The target was flagellin, possibly a single domain of it: MSGNEQIVNAYFEPADNIPIELDQNKTQDKIKFGVEARICAVSVSHGNNDYVIVSLKKPEDTRPFWKAKFESGLNGQIFIQPIPKNGLTELEVSIEPKEGTQIADSVIVNISYI

The starting antibody Fv, numbered sequentially along each chain, was: VH: EVQLQESGAELMKPGASVKISCKATGYLSNYLDIEWIKQRPGHSLEWIGEIWLVIDDAYYNEKVKGKVTFTADASSNTAYMQLSSLTSEDSAVYYCAREYPDTYYWGQGTTLTVSS VL: DIELTQSPATLSVTPGDSVSLSCRASQSVSSDLHWYQQKSHESPRLLIKYVDQLESGIPSRFSGSGSGTDFTLSINSVETEDFGVYFCQQDDGGVLTFGGGTKLDIK

Here is the predicted structure of the unmutated complex.
Amino acid sequence: MSGNEQIVNAYFEPADNIPIELDQNKTQDKIKFGVEARICAVSVSHGNNDYVIVSLKKPEDTRPFWKAKFESGLNGQIFIQPIPKNGLTELEVSIEPKEGTQIADSVIVNISYI
Amino acid sequence: EVQLQESGAELMKPGASVKISCKATGYLSNYLDIEWIKQRPGHSLEWIGEIWLVIDDAYYNEKVKGKVTFTADASSNTAYMQLSSLTSEDSAVYYCAREYPDTYYWGQGTTLTVSS
Amino acid sequence: DIELTQSPATLSVTPGDSVSLSCRASQSVSSDLHWYQQKSHESPRLLIKYVDQLESGIPSRFSGSGSGTDFTLSINSVETEDFGVYFCQQDDGGVLTFGGGTKLDIK
């Protein structure tokens, strides 16, 4: 493999999924991938009255590499070019309520990666 | 591809406030992040902060605390930077920029001149 | 914040010379390190992304290398249009920082 000996194998590996349950008492969690990975999709399911903000961050960073709001129900984002560009071995997933609101119901965040 | 168009040059008096805009066009996502960068004449580039345009959420360099406010209009894909209590040290070119996965896109810059 | 220290501050060269510009980080950085050229009264122009990836449309005489805290921009056989200021930039996932720049003067 030129430059990165894992690249050929990455072309043939299927995407994998890890669900995370977060709530007002557990507003963040970490995923350890075991290998260098990149995120190819996020789906979020929740029943709160207002949108919830979901953040993706490398644990060592001070700000997220991706942040978006998710309305109540099931919603998702697919990344045609998986993120972050330089990959990560650990992911921190965090939730925040809309300003002036509370997270009253759990939030399921499903992380798809390659 | 993304294009960033900034508002025109500004000539301001000390103590005034100014609002600079950055309109994004082209391929846009629901997670568009706009960086703001300052360059004084003869100096290097200085990161002011960023705004996640769609959710109107901002992160600031601690060095600009109290000077700068970011806002956004998601419907027009436009980010704004307001500078308050202008002094001659605010005279600079202000760039907006965006990293898209494989490259960086820069606005053309807005020149701000603060003189009495 | 990660400080980026560029050296030399100014470099005067003759067209055809080969040069190397240094960028040192105050602590280890990931591969999210980039190089820009800036000419008078223009926005910065991306040359090299992610340490060693040449941006589309940039001549192959430009190259990048390095890891950890030490990074280098190389220009093989400098041309007269290469004058300007060169900056390195990193993103540690929280604060973007830029080097102080190296001014390349063409004799």
């Amino acid at each position: 493999m030129s430059g990165n000996e894992q690249i050929v194998n990455a072309y043939f590996e299927p995407a994998d999924n890890i669900p995370i349950e977060l709530d007002q008492n557990k507003t963040q969690d970490k995923i350890k991938f075991g290998v260098e990975a990149r995120i190819c999709a996020v789906s979020v399911s929740h029943g709160n009255n207002d949108y919830v903000i979901v953040s993706l961050k490398k644990p060592e960073d001070t700000r997220p590499f991706w942040k978006a709001k998710f309305e109540s129900g099931l919603n998702g984002q697919i990344f045609i070019q998986p993120i972050p560009k330089n990959g990560l071995t650990e992911l921190e997933v965090s939730i925040e309520p809309k300003e002036g609101t509370q997270i009253a119901d759990s939030v399921i965040v499903n992380i798809s990666y390659i | 591809e993304v294009q960033l168009q900034e508002s025109g040059a500004e000539l301001m008096k000390p103590g005034a406030s100014v609002k600079i805009s950055c309109k994004a066009t082209g391929y846009l996502s629901n997670y568009l992040d706009i960086e703001w960068i300052k360059q004084r004449p003869g100096h290097s580039l200085e990161w002011i902060g960023e705004i996640w345009l769609v959710i109107d959420d901002a992160y600031y360099n601690e060095k600009v605390k109290g000077k700068v406010t970011f806002t956004a209009d998601a419907s027009s894909n436009t980010a704004y930077m307001q500078l308050s209590s202008l002094t001659s040290e605010d005279s600079a070119v202000y760039y907006c920029a965006r990293e898209y996965p494989d490259t960086y896109y820069w606005g053309q810059g807005t020149t701000l001149t603060v003189s009495s | 914040d990660i400080e980026l220290t560029q050296s030399p501050a100014t470099l005067s060269v003759t067209p055809g010379d080969s040069v190397s510009l240094s960028c040192r980080a105050s602590q280890s950085v990931s591969s999210d390190l980039h190089w820009y050229q800036q000419k008078s009264h223009e926005s910065p122009r991306l040359l090299i992304k992610y340490v060693d990836q040449l941006e589309s449309g940039i001549p192959s005489r430009f190259s990048g290398s390095g890891s950890g805290t030490d990074f280098t921009l190389s220009i093989n056989s400098v041309e007269t249009e290469d004058f300007g200021v060169y900056f390195c930039q990193q993103d540690d996932g929280g604060v973007l920082t830029f080097g102080g720049g190296t001014k390349l003067d063409i004799k």

All structures and outcomes here were computed, so each verdict reflects a prediction and not a laboratory measurement.

## Variant 1: CDR-H1 and CDR-L3

Heavy-chain S29Q and Y31D were combined with light-chain V95R, and the modelled interface improved over the starting design. Heavy-chain Y31 had lain against target W66, Q77 and F79. The smaller D31 kept only W66, but now hydrogen-bonded to it as well as packing against it. Q29 reached target Q77 with a hydrogen bond, where the short serine had made no lasting contact. Light-chain R95 grazed target R63, and the unchanged heavy-chain Y27 settled against target I80.

Polar contacts may have suited these exposed strands better than a broad aromatic one, although no single change could be credited. This variant became the reference.

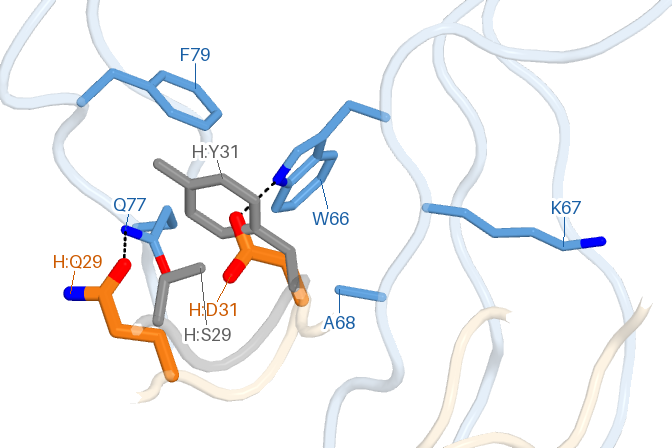
Heavy-chain Y31D and S29Q beside target W66, Q77 and F79, with old side chains in gray, new ones in orange and target residues in blue. Dashes in these pictures mark polar contacts in a single prediction; the description keeps to bonds found in a majority of the models.

## Variant 2: heavy-chain position 31

Heavy-chain D31F was predicted to be strongly deleterious. The complex could no longer be placed with confidence, so there were no new contacts to read. Phenylalanine has no side-chain group to replace the aspartate's hydrogen bond to target W66, which may explain part of the loss. Bulk alone was an incomplete explanation, since tyrosine had fitted here in the starting design. The reference kept D31.

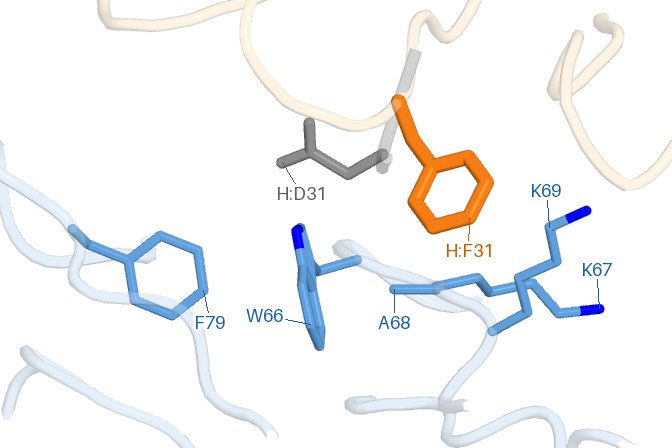
Heavy-chain D31F near target W66, K67 and F79.

## Variant 3: light-chain position 93

Light-chain G93L was predicted to be neutral. In CDR-L3, the glycine had made backbone hydrogen bonds with target loop residues T62 and R63. Leucine kept those to T62, lost the one to R63 and packed against target E60. Elsewhere, heavy-chain E35 gained a salt bridge to R63, while light-chain D92 came close to the like-charged target D61. Gains and losses seemed to cancel, and the change was not adopted.

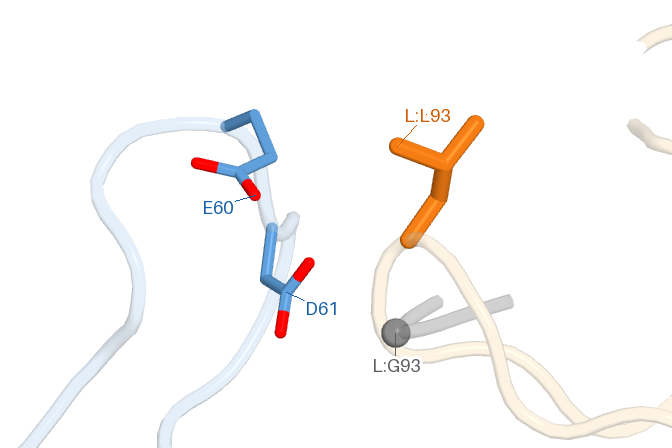
Light-chain G93L next to target E60 and D61.

## Variant 4: heavy-chain position 30

Heavy-chain N30E was expected to reduce affinity. The asparagine had hydrogen-bonded to the backbone of target K69, whereas glutamate found no stable partner. Its neighbours suffered too: heavy-chain Q29 and D31 lost their hydrogen bonds to target Q77 and W66, and Y27 left target I80.

An amide can donate a hydrogen bond and a charged carboxylate cannot, so N30 may have helped hold the whole CDR-H1 loop in position. An acid near a lysine was no guarantee of a salt bridge. N30 stayed.

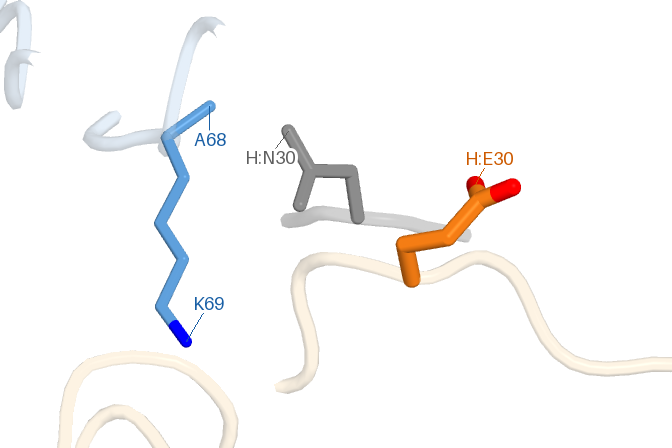
Heavy-chain N30E beside target A68 and K69.

## Variant 5: light-chain position 94

With light-chain G94E, the predicted effect was positive. Both glycine and glutamate hydrogen-bonded to target R63 through their backbone, and the only other difference was that heavy-chain Y27 lost its packing on target I80. Extra negative charge near an arginine might have been favorable, but no new salt bridge appeared, and the contacts did not account for the gain. The variant became the reference.

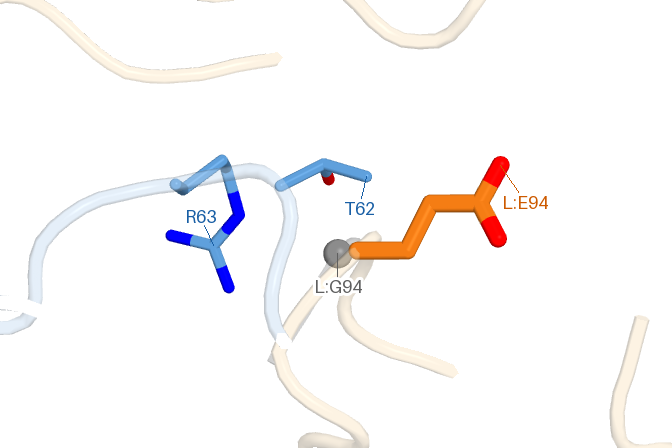
Light-chain G94E with target T62 and R63.

## Variant 6: light-chain position 93 beside E94

Light-chain G93L was tried on the new reference, and the modelled interface deteriorated sharply. This time the leucine lost the backbone hydrogen bonds to both target T62 and R63 and lay against P84, in another target loop. Light-chain E94 picked up a hydrogen bond to T62, suggesting that the pose had shifted.

The same change had been neutral beside G94. Glycine allows backbone angles that other residues resist, so the loop may have tolerated losing either of its adjacent glycines, but not both. The reference retained G93.

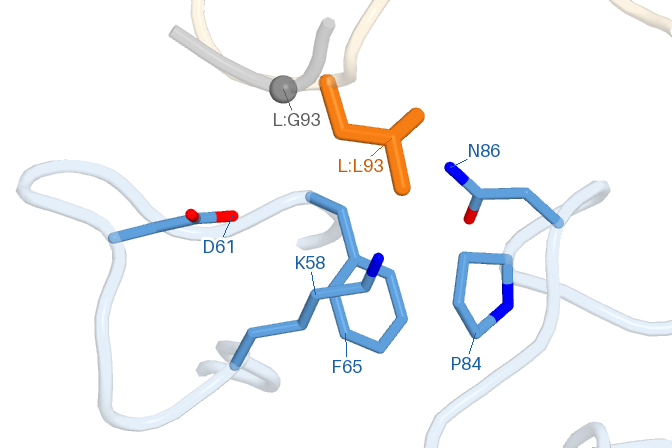
Light-chain G93L with target D61, F65, P84 and N86, the old binder laid onto the new pose.

## Variant 7: CDR-H2 and CDR-L3

Together, heavy-chain V54F and I55V and light-chain D92Y and E94G were predicted to be beneficial. In CDR-H2, V55 kept the isoleucine's packing against target I53, K67 and K69 and added A68. F54 only brushed K69, on which the valine had packed. Heavy-chain D57 gained packing against target K67, and light-chain D32 a hydrogen bond to target N86.

Light-chain Y92 made no persistent contact, but it removed an acid that had sat near target D61. The restored G94 still bonded to R63 through its backbone, so the glutamate was dispensable in this setting. Closer seating of CDR-H2 and relief of charge repulsion were both plausible causes. All four changes were carried forward.

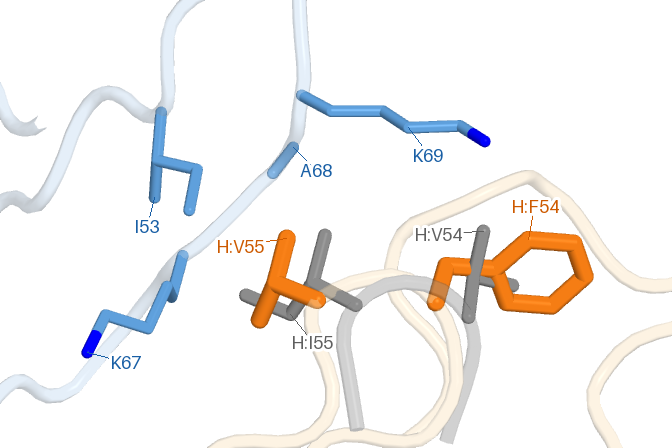
Heavy-chain I55V and V54F against target I53, K67, A68 and K69.

## Variant 8: CDR-H3 and CDR-L1

The combination of heavy-chain Y100L and Y104R with light-chain S31N was expected to enhance affinity. Heavy-chain Y100 had only skimmed target I80, and neither L100 nor R104 held a contact with the target. Light-chain N31 turned the serine's marginal contact with target N86 into a hydrogen bond, while the neighbouring D32 lost its own.

Asparagine reaches further than serine and pairs readily with another amide. Still, one residue had simply taken over from another, so the contacts explained little, and indirect effects in CDR-H3 remained possible. This became the reference.

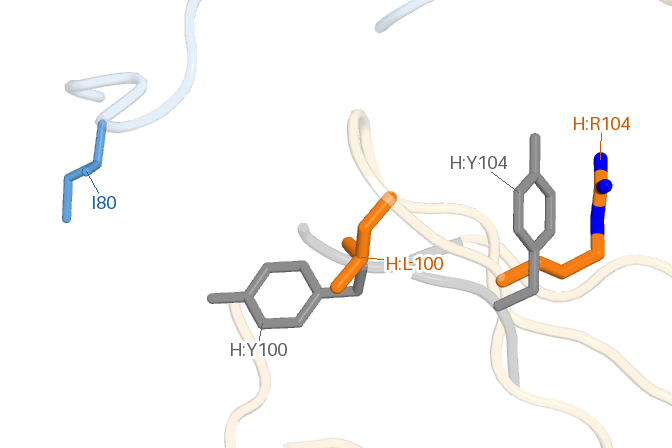
Heavy-chain Y100L and Y104R, with target I80.

## Variant 9: light-chain position 96

Light-chain L96I left the modelled interface essentially unchanged. Leucine and isoleucine both made only glancing contact with target R63. Moving the branch of a hydrophobic side chain apparently mattered little at this peripheral CDR-L3 position, and L96 was kept.

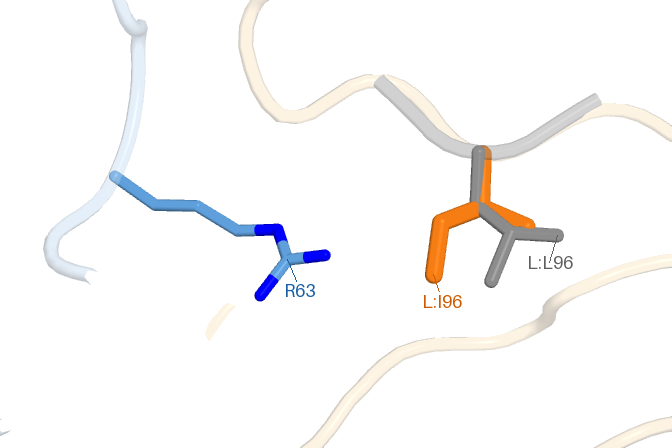
Light-chain L96I near target R63.

## Variant 10: CDR-H1, CDR-H2 and CDR-L3

Heavy-chain Q29S and W52F, made along with light-chain G93K, were expected to hurt. Serine gave up the glutamine's hydrogen bond to target Q77. Heavy-chain W52 had covered target F65, W66 and K67, while the smaller F52 kept the latter two and exchanged F65 for P64. Light-chain K93 packed against target E60 but lost the backbone hydrogen bonds to T62.

Each change removed something from the interface, so the blame could not be assigned to one. None was adopted.

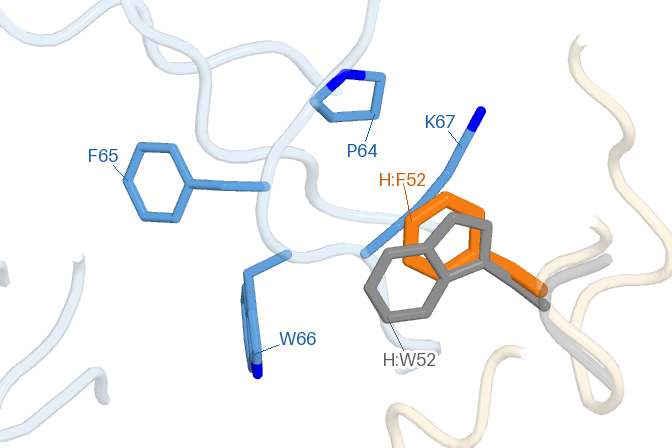
Heavy-chain W52F against target P64, F65, W66 and K67.

## Variant 11: position 50 of both chains and light-chain 95

For heavy-chain E50W with light-chain Y50L and R95G, the predicted effect was strongly negative. Heavy-chain W50 still packed against target R63 but could not reproduce the glutamate's salt bridge. Light-chain L50 kept target N86 and lost K85, and G95 gave up the arginine's packing on target T62.

CDR-H2 also loosened: heavy-chain V55 lost target K69, D57 its packing on K67, and Y59 its hydrogen bond to K67. A new salt bridge from heavy-chain E99 to target K85 and contacts from light-chain D32 to N86 did not compensate. Taking an acid away from R63 was a likely contributor, though it was not tested alone. The reference stood.

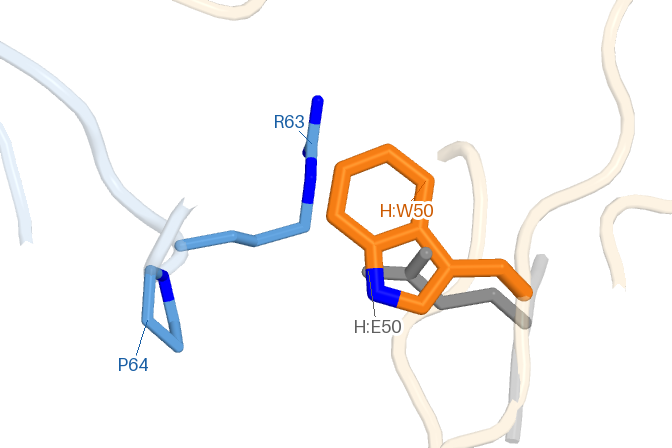
Heavy-chain E50W beside target R63 and P64.

## Variant 12: heavy-chain 31 and 50, light-chain 32 and 94

Heavy-chain D31W and E50G, together with light-chain D32F and G94F, were predicted to be highly deleterious. No reliable pose emerged. The changes removed the side chains that had hydrogen-bonded to target W66 and formed a salt bridge with R63. They also placed large rings where light-chain D32 had brushed target N86 and where G94 had met R63. D31F had already shown that an aromatic at heavy-chain 31 could suffice for such a loss, but the shares here were unknown. The variant was set aside.

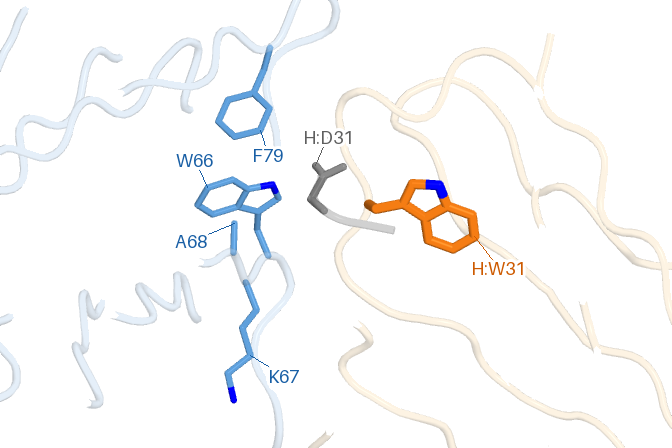
Heavy-chain D31W near target W66, K67 and F79, with the variant laid onto the earlier design's pose.

## Variant 13: heavy-chain 57 and 102, light-chain 93

Heavy-chain D57P and D102P plus light-chain G93H were expected to reduce affinity greatly. The binder's placement became too uncertain to yield contacts. In the reference, heavy-chain D57 had formed a salt bridge with target K67, and D102 had formed one with K85 while hydrogen-bonding to Q81. Proline erased these charges and may have distorted both loops. Histidine also replaced the glycine whose backbone had bonded to target T62. The reference was retained.

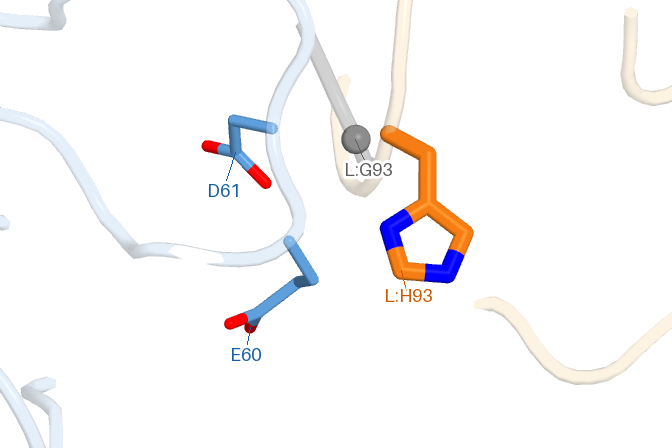
Light-chain G93H near target E60 and D61, with the variant laid onto the earlier design's pose.

## Variant 14: position 31 of both chains and light-chain 51

When heavy-chain D31Y was joined with light-chain N31D and V51A, the modelled interface deteriorated markedly. The tyrosine regained its original packing on target W66, Q77 and F79 but lacked the hydrogen bond to W66. Light-chain D31 merely grazed target N86, to which the asparagine had hydrogen-bonded. Light-chain position 51 had no consistent target contact in either form.

Broader packing apparently did not repay the lost hydrogen bonds, although the changes were not separated. None was carried forward.

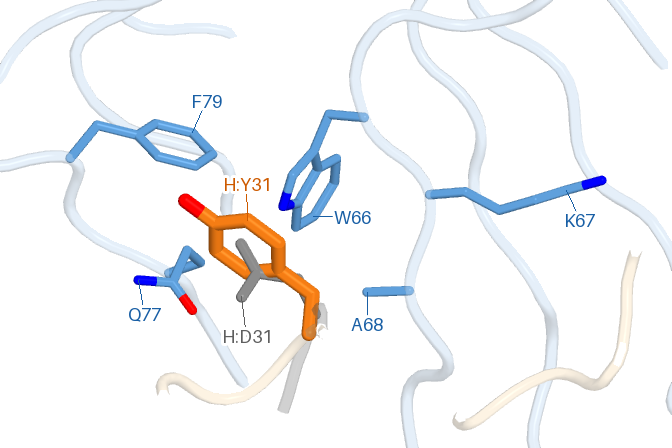
Heavy-chain D31Y against target W66, Q77 and F79.

## Variant 15: CDR-H2, CDR-H3 and CDR-L3

Heavy-chain D57F and P101S with light-chain G94S and L96S were expected to hurt severely. The prediction settled on no trustworthy arrangement. Phenylalanine removed the acid paired with target K67, and serine replaced the rigid proline that had packed against target Q81. The light-chain changes altered residues next to target R63.

Heavy-chain D57 had sat close to the like-charged target E96, yet both variants that replaced it fared badly. Its salt bridge may have outweighed that repulsion, though other changes were present each time. The reference did not change.

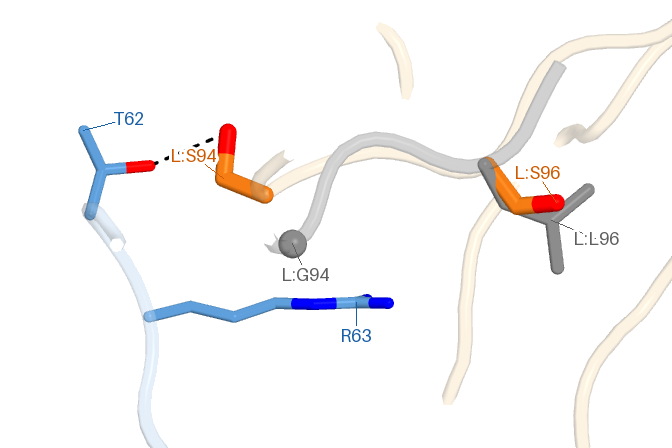
Light-chain G94S and L96S near target T62 and R63.

## What the predictions favored

The best design was variant 8, whose confidently modelled interface was predicted to be far better than the starting one. It carried heavy-chain S29Q, Y31D, V54F, I55V, Y100L and Y104R, and light-chain S31N, D92Y and V95R.

Its sequence was: VH: EVQLQESGAELMKPGASVKISCKATGYLQNDLDIEWIKQRPGHSLEWIGEIWLFVDDAYYNEKVKGKVTFTADASSNTAYMQLSSLTSEDSAVYYCARELPDTRYWGQGTTLTVSS VL: DIELTQSPATLSVTPGDSVSLSCRASQSVSNDLHWYQQKSHESPRLLIKYVDQLESGIPSRFSGSGSGTDFTLSINSVETEDFGVYFCQQDYGGRLTFGGGTKLDIK

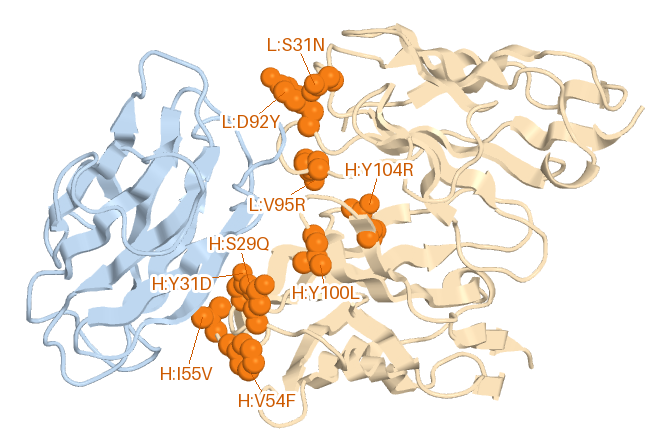
The whole final complex, with the target in pale blue, the binder in pale orange and side chains that differ from the start as orange spheres.

The predictions favored acids facing the target's basic residues: heavy-chain E50 and light-chain D91 at R63, heavy-chain D57 at K67, and heavy-chain D102 at K85. Aromatics packed around these pairs, with heavy-chain W47 and Y59 on R63, W52 across F65 to K67, and light-chain Y50 on K85 and N86. Compact nonpolar residues completed the fit, heavy-chain V55 over I53 and K67 to K69, and P101 on Q81.

Polar side chains were preferred in the first loop of each chain: heavy-chain Q29 for target Q77, D31 for W66, an amide at heavy-chain 30, and light-chain N31 for N86. Against the target's T62 and R63, CDR-L3 relied on backbone hydrogen bonds, with glycine the safest choice at light-chain 93 and R95 resting on T62.

The predictions argued against aromatics at heavy-chain 31, glutamate at heavy-chain 30, and replacing both CDR-L3 glycines at once. On the weaker evidence of combined changes, they also disfavored removing the acids that paired with target R63, K67 and K85.